Mutating a minibinder against a grapevine retrotransposon domain

Target sequence: MGAGLGAGSRGPSPGFFTKANTGVKMRTSRDDWIVDSGASMHVCGNIRAFNYYTPMEKGKNGAVLVGDSTPLPVVGKGQVILKLTSSNILILNDVFYVPNIGRNLISVYLLGKAGIRVLFDFDKTFLIKNNIFMGKGYCYEGVYILECREVFTRNIPRLI

Starting binder sequence: LIEQIEEAIKQIGNAPEGELLKLETKLLDLLQEALQRAQAISEEKEEKASEQVDKIIKIVMPDPYNYGKNAPKLKKAIDELAKILN

This is the structural model for those sequences.
């Protein structure tokens, strides 16, 4: 279940809809990861980024609502592992695969549940775990982009 | 910490495919804890630890059942990580 929302998100299953806070123009790179306080789930548009992947059950697909409520289908979910420019590892579990999403989204809500504090300080954002710096990002055209060095990948995700 | 990393790697090598996600996530969490411990000591130690953590991940995760040729490199990376944290 992914997506940020200024209003409440919908439940995860079955036939769920999850809104993402992507109404701001964000077309700098499809590989960017947006730190999104309005997203209830992590979302990724690149299947090759997934370490593990499971397709959604037939007939149980949800959607991510972007911009002015355009539904983009959720095709599956999996795990994405990011190596940040700080050299720390950020493990994103239950990331929704949405091939038509414009940019990848990281849910501030889910980071908080994983014990990662997110600070927004003017044009920068910081991830902190156990009171220790974990990563940083910068604001570009109204959104906060997390600084990532690479995605740990198997070239083809392991299906489960 | 280092003992936990070694045990996690052993468990991965002996696990059925259906358990790999959980066990690899456990290993990654332990490796991230090692990185944070090194960072708490110094920036230099964090950089050295990051190099070893990358080696461990790149040896274990692509081939969790058959990293035998790389077993000496894996042991060396774990030993180096242990030195960094002590």
């Amino acid at each position: 279940m992914g997506a940020g929302l200024g209003a409440g998100s919908r439940g995860p299953s079955p036939g769920f809809f999850t809104k993402a806070n992507t109404g701001v123009k964000m077309r700098t790179s499809r590989d960017d990861w947006i730190v999104d306080s309005g997203a209830s789930m992590h979302v990724c548009g690149n299947i090759r980024a997934f370490n593990y992947y499971t397709p959604m059950e037939k007939g149980k697909n949800g959607a991510v609502l972007v911009g002015d409520s355009t539904p983009l289908p959720v095709v599956g979910k999996g795990q994405v592992i990011l190596k940040l420019t700080s050299s720390n590892i950020l493990i994103l579990n239950d990331v929704f695969y949405v091939p038509n999403i414009g940019r990848n989204l990281i849910s501030v809500y889910l980071l908080g549940k994983a014990g990662i504090r997110v600070l927004f300080d003017f044009d920068k954002t910081f991830l902190i775990k156990n009171n220790i710096f974990m990563g940083k990002g910068y604001c570009y055209e109204g959104v906060y982009i997390l600084e990532c060095r690479e995605v740990f990948t198997r070239n083809i995700p392991r299906l489960i | 910490l280092i003992e936990q990393i070694e045990e996690a790697i052993k468990q991965i090598g002996n696990a059925p495919e259906g358990e790999l996600l959980k066990l690899e996530t456990k290993l990654l969490d332990l490796l991230q804890e090692a990185l944070q411990r090194a960072q708490a000591i110094s920036e230099e130690k964090e950089e050295k630890a990051s190099e070893q953590v990358d080696k461990i991940i790149k040896i274990v995760m692509p081939d969790p059942y058959n990293y035998g040729k790389n077993a000496p490199k894996l042991k060396k990376a774990i030993d180096e990580l242990a030195k960094i944290l002590n």

The target was the beta-barrel domain-containing protein from Vitis annotated as resembling the retrovirus-related Pol polyprotein of transposon TNT 1-94. The site was mostly beta strands, with hydrophobic I81, I89 and I91 surrounded by Y52, Q79, K83, N88 and I132, and a loop carrying F152 and R154. The 86-residue binder lay against it with helices 2 and 3. All structures and outcomes here were computed, not measured, and real binding may differ.

1. When M61→R was put into helix 3, predicted affinity held about level. Arginine kept methionine's backbone hydrogen bond to the target's R154 and added bonds to the target's N51 and the backbone of F152 and T153. It also brought positive charge close to R154, which may have cancelled those gains. The starting design remained the running best.

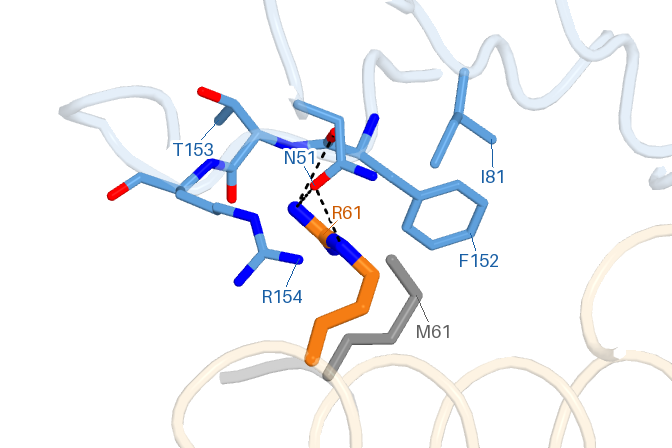
M61→R near the target's N51, F152, T153 and R154, with the old side chain gray, the new one orange and target residues blue. Only one of the repeated predictions is pictured each time, with dashes for its possible hydrogen bonds; the text follows the consensus of the predictions, so the two can differ.

2. Against the running best, L28→G with D29→I in helix 2 was predicted to bind far worse, and could not be placed reliably. L28 had rested on the target's I81 and I91, while D29 only grazed I91. Glycine removes that hydrophobic cover and destabilizes helices, making it the likelier cause, though neither mutation was tested alone. Both were dropped.

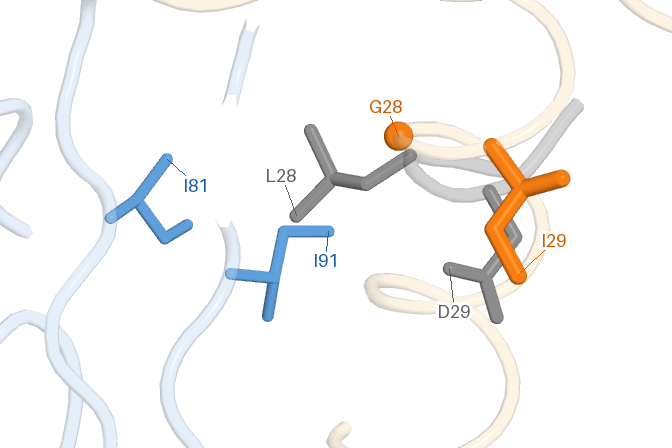
L28→G and D29→I with the target's I81 and I91.

3. Incorporating L35→S in helix 2 reduced predicted affinity. Leucine had packed against the target's I89, whereas serine merely brushed the target's N88. A small polar side chain probably left the hydrophobic surface poorly covered, and L35 stayed.

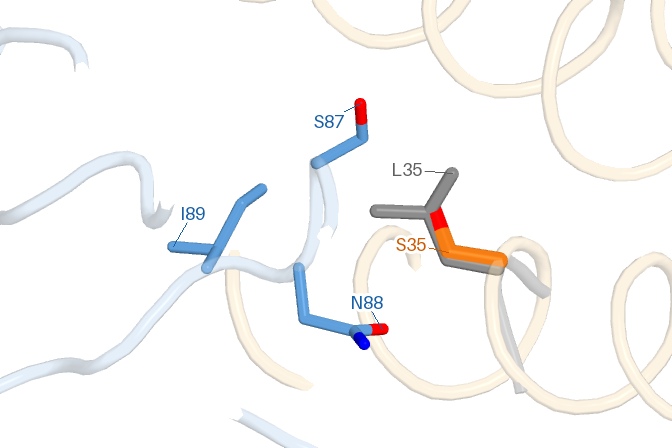
L35→S beside the target's S87, N88 and I89.

4. Introduced together into helix 4, Y67→F and I84→V improved predicted binding. Neither position touched the target consistently before or after, so the contacts did not explain the gain, and neither mutation could take sole credit. This variant became the running best.

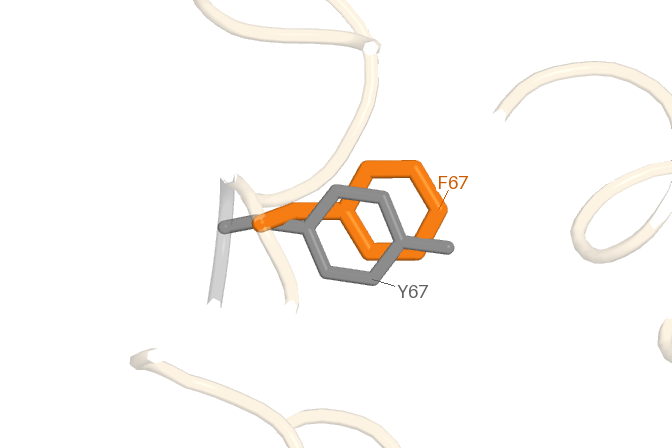
Y67→F, with no target residue close enough to draw.

5. Carrying Q32→I in helix 2, the binder was predicted to interact far more weakly than the running best, with no dependable binding mode. Glutamine had packed against the target's N88 and I89, hydrogen bonding to the former and to the backbone of the latter. Isoleucine's side chain cannot make such bonds, a likely reason for the loss. Q32 was retained.

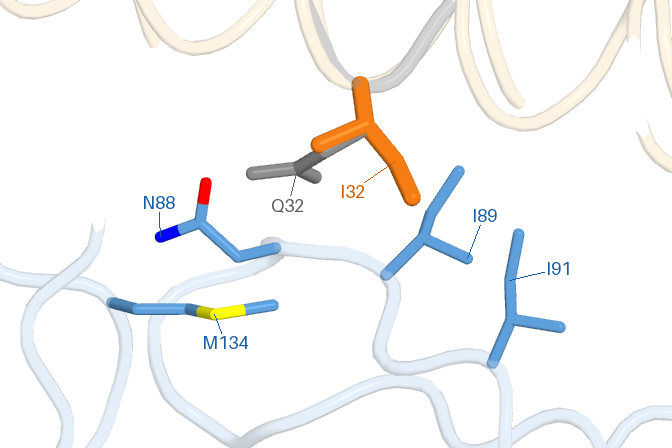
Q32→I, laid onto the earlier design's pose, with the target's N88, I89, I91 and M134.

6. With E46→D and I57→A in helix 3, predicted affinity fell sharply and the binder's placement became uncertain. E46 had hardly reached the target's S86, but I57 had packed on the target's F152. Stripping that hydrophobic contact seemed the more probable cause, although the effects could not be separated. The pair was discarded.

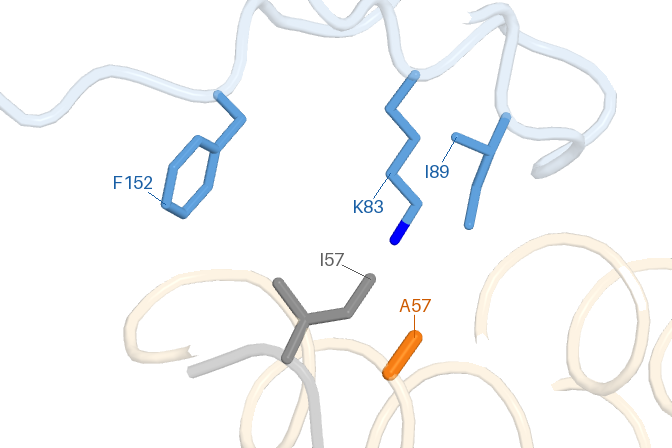
I57→A, laid onto the earlier design's pose, with the target's K83, I89 and F152.

7. E43→K in helix 3 came out roughly equivalent to the running best in predicted binding. Neither side chain made a lasting contact with the target, so the reversed charge presumably had little to act on. It was not adopted.

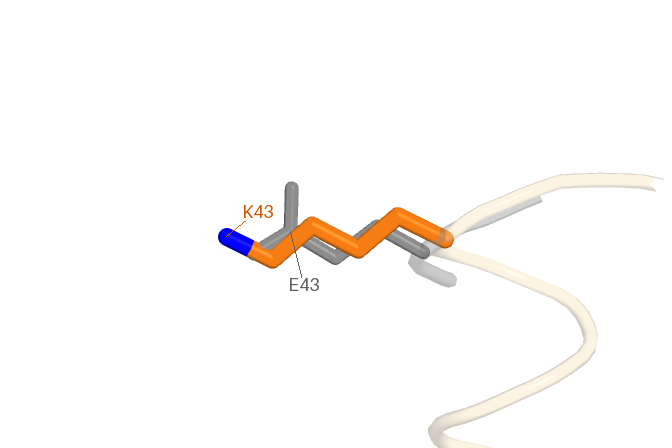
E43→K, with no target residue near enough to show.

8. Incorporating L21→R in helix 2 and P62→V in the loop after helix 3 lowered predicted affinity. Leucine had packed on the target's Y52 and Q79. Arginine packed on Y52 and I160 instead, its backbone hydrogen bonding to Y52. Position 62 traded glancing contacts with the target's R154 and R158 for one with T153, and the binder's E17 lost its salt bridge to R158. Extra positive charge near these arginines or a looser loop could have been responsible, and neither mutation was kept.

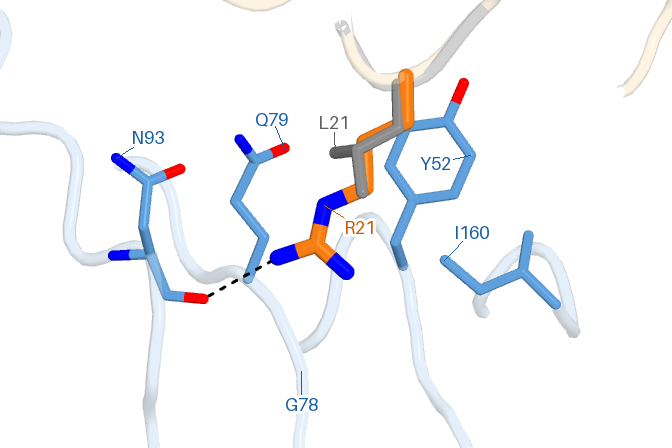
L21→R among the target's Y52, G78, Q79, N93 and I160.

9. When introduced into helix 2, L28→W and Q32→Y severely impaired predicted binding, leaving no trustworthy arrangement of the complex. Leucine had covered the target's I81 and I91, and glutamine had bonded to the target's N88 and I89 backbone. The bulky rings may have crowded this patch, though replacing Q32 had already proved costly by itself. Both were rejected.

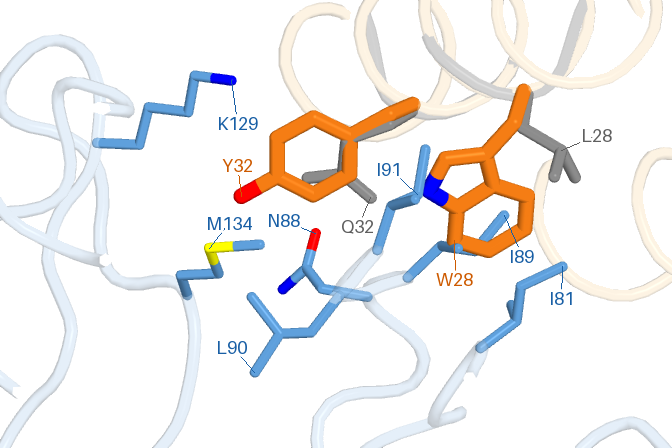
L28→W and Q32→Y, laid onto the earlier design's pose, with the target's I81, N88, I89, I91 and M134.

10. Carrying E24→N in helix 2, the binder formed a weaker predicted interaction than the running best. Asparagine still packed on the target's Y52 but lacked glutamate's hydrogen bond to it and salt bridge to the target's R154. Elsewhere, the binder's E17, Q36 and M61 lost polar contacts while L20, D54 and K58 gained contacts, so the decline could not be pinned on any single bond. The variant was set aside.

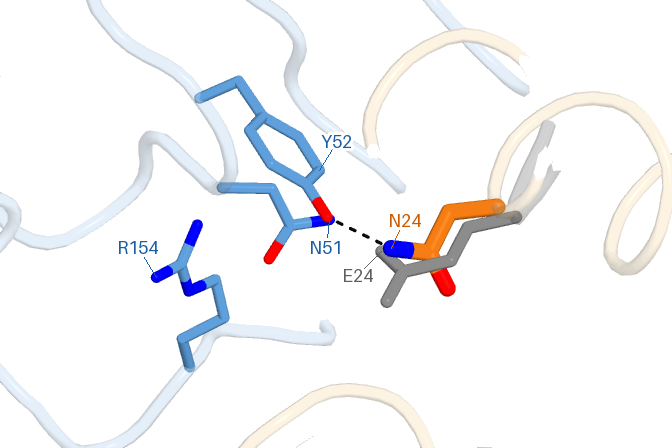
E24→N beside the target's N51, Y52 and R154.

11. When E46→H went into helix 3, predicted affinity rose. Glutamate had only skimmed the target's S86, whereas histidine hydrogen bonded to the target's N88, plausibly securing this end of the helix. The binder's K58 also gained a salt bridge to the target's E150 and packing on F152, which M61 released, and the binder's L20 met the target's R158. This became the running best.

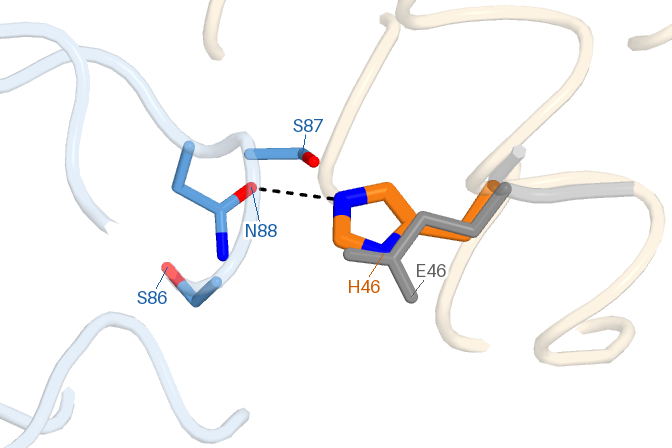
E46→H with the target's S86, S87 and N88.

12. Set against the running best, G18→S near the start of helix 2 was about equal in predicted binding. Neither residue engaged the target steadily, so the added hydroxyl apparently found no partner there. G18 stayed.

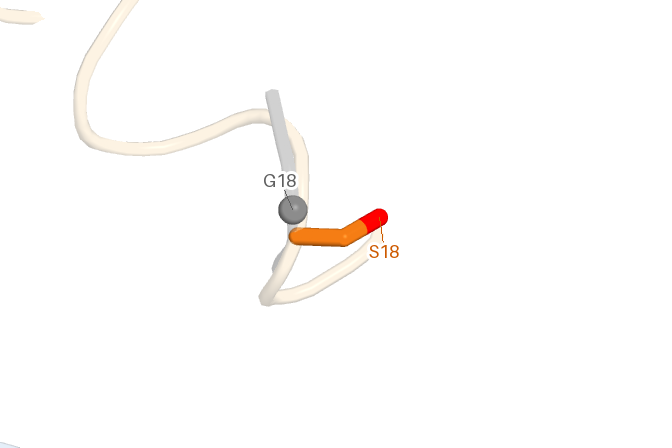
G18→S, with no target residue within drawing range.

13. Incorporating E24→A in helix 2 boosted predicted affinity. Alanine kept the packing on the target's Y52 while giving up the hydrogen bond to it and the salt bridge to R154. The binder's L20, L21 and Q32 gained packing on the target's Y52, I160 and I91, respectively, though L21 lost a backbone bond to Y52 and Q32 let go of N88. Asparagine had lost the same glutamate bonds and fared worse, so alanine's small size and greater helix preference may have let the helix seat more snugly. This variant became the running best.

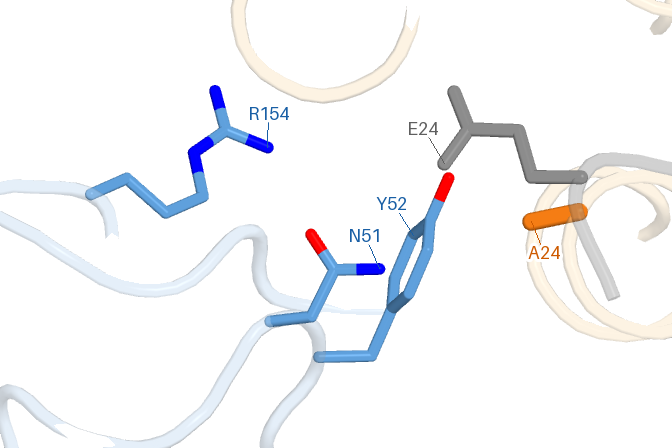
E24→A beside the target's N51, Y52 and R154.

14. When introduced into helix 3, E47→L had little effect on predicted binding. Both side chains just grazed the target's S87, apparently offering leucine nothing to bury. The backbone bond from the binder's P62 to the target's R154 disappeared without evident cost. The mutation was not carried forward.

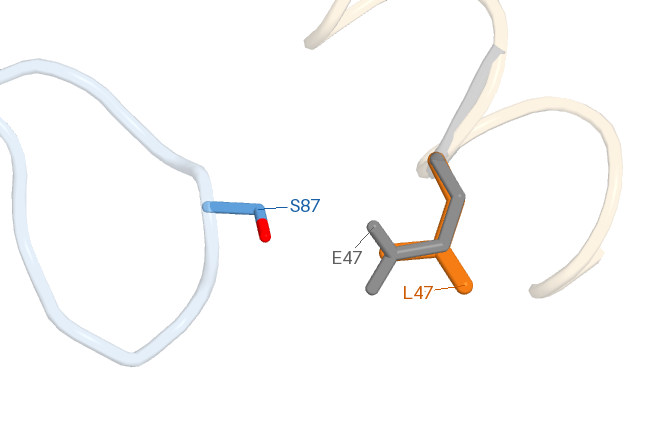
E47→L near the target's S87.

15. Carrying Q32→M in helix 2, the binder was predicted to bind far more weakly than the running best and had no reliable placement. Glutamine had by now packed on the target's I89, I91 and M134, hydrogen bonding to K129 and the I89 backbone. Methionine is similar in size but lacks the amide. Together with the isoleucine result, this suggested that hydrogen bonding mattered here more than hydrophobic bulk, and Q32 stayed.

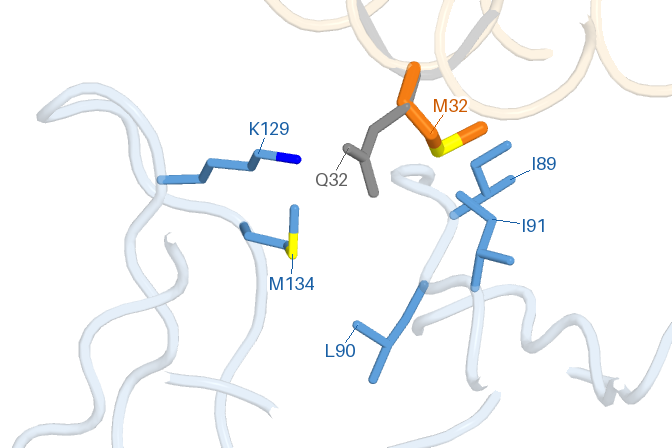
Q32→M, laid onto the earlier design's pose, with the target's I89, L90, I91, K129 and M134.

16. When D29→E was put into helix 2 and S50→N into helix 3, predicted affinity dropped steeply. Position 29 only brushed the target's I91 either way. Asparagine kept serine's hydrogen bond to the target's K83, but packed against S87 instead of bonding to its backbone. The binder's L21, H46 and P62 also lost contacts. The larger residue at 50 may have nudged the binder out of position, though it was not tested alone. Both mutations were dropped.

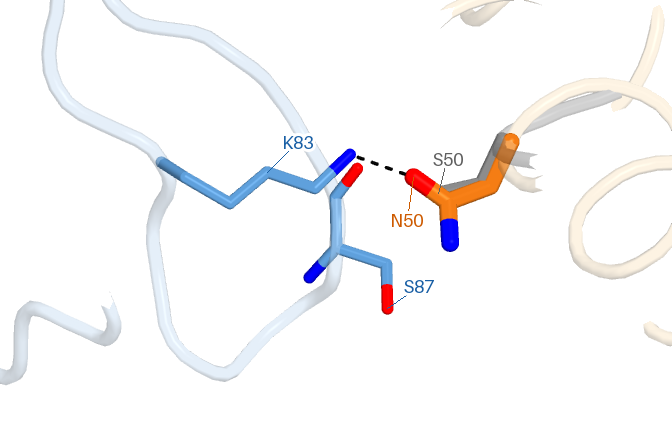
S50→N with the target's K83 and S87.

17. Relative to the running best, E17→Q in helix 2 gave much the same predicted binding. Glutamate's faint contacts with the target's R158 and L159 vanished, as did the binder's P62 bond to the target's R154, suggesting these contributed little. E17 was kept.

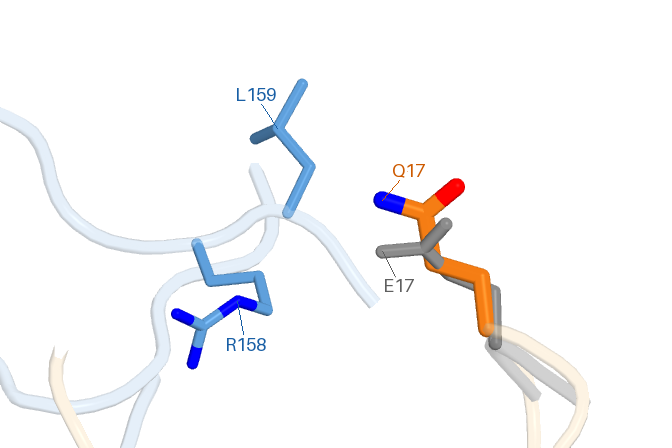
E17→Q near the target's R158 and L159.

18. Incorporating E47→D in helix 3 scarcely altered predicted affinity. The shorter side chain no longer reached the target's S87, and the binder's P62 again lost its backbone bond. As with leucine, the position seemed too peripheral to matter, and the running best stood.

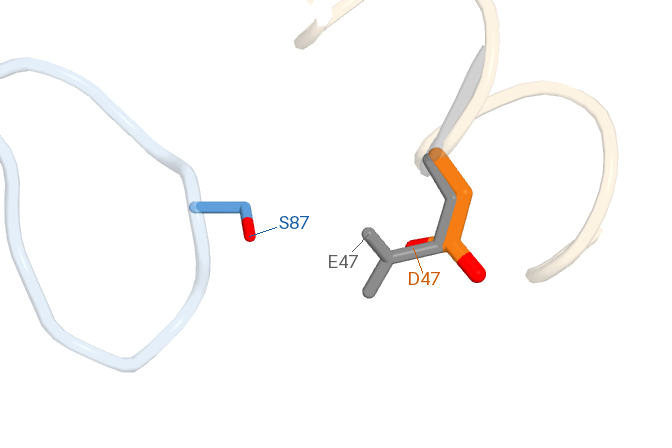
E47→D near the target's S87.

The best design overall came from variant 13 and carried E24→A, E46→H, Y67→F and I84→V. It was predicted to bind far better than the starting design, with a confidently modelled interface.

Final binder sequence: LIEQIEEAIKQIGNAPEGELLKLATKLLDLLQEALQRAQAISEEKHEKASEQVDKIIKIVMPDPYNFGKNAPKLKKAIDELAKVLN

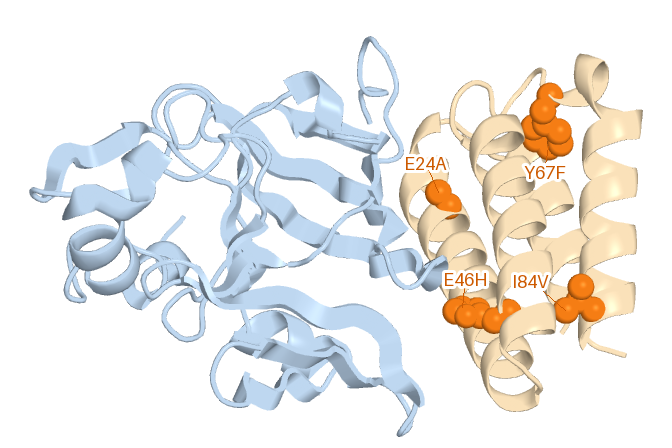
The whole final complex, with the target pale blue, the binder pale orange and side chains that differ from the start as orange spheres.

For this target, the predictions favored hydrophobic cover combined with well-placed hydrogen bonds. On the binder, that meant L28 over the target's I81 and I91, L35 on I89, and I57 against I89 and F152, although only L35 was tested alone. Glutamine was strongly preferred at binder position 32, probably for its bond to the target's I89 backbone. Near the target's Y52, alanine was favored at binder position 24, flanked by L20 and L21. Along the target's K83, S87 and N88, the best design placed a small serine at 50 and a hydrogen-bonding histidine at 46. The binder's T25, Q36, Q39, D54 and K58 added polar contacts but were never varied.

The predictions disfavored replacing Q32, shrinking the hydrophobic residues, putting asparagine at 24 and, less certainly, enlarging residues 28 or 50. Arginine beside the target's basic loop brought no predicted gain, and the changes tried at binder positions 17, 18, 43 and 47 made little difference.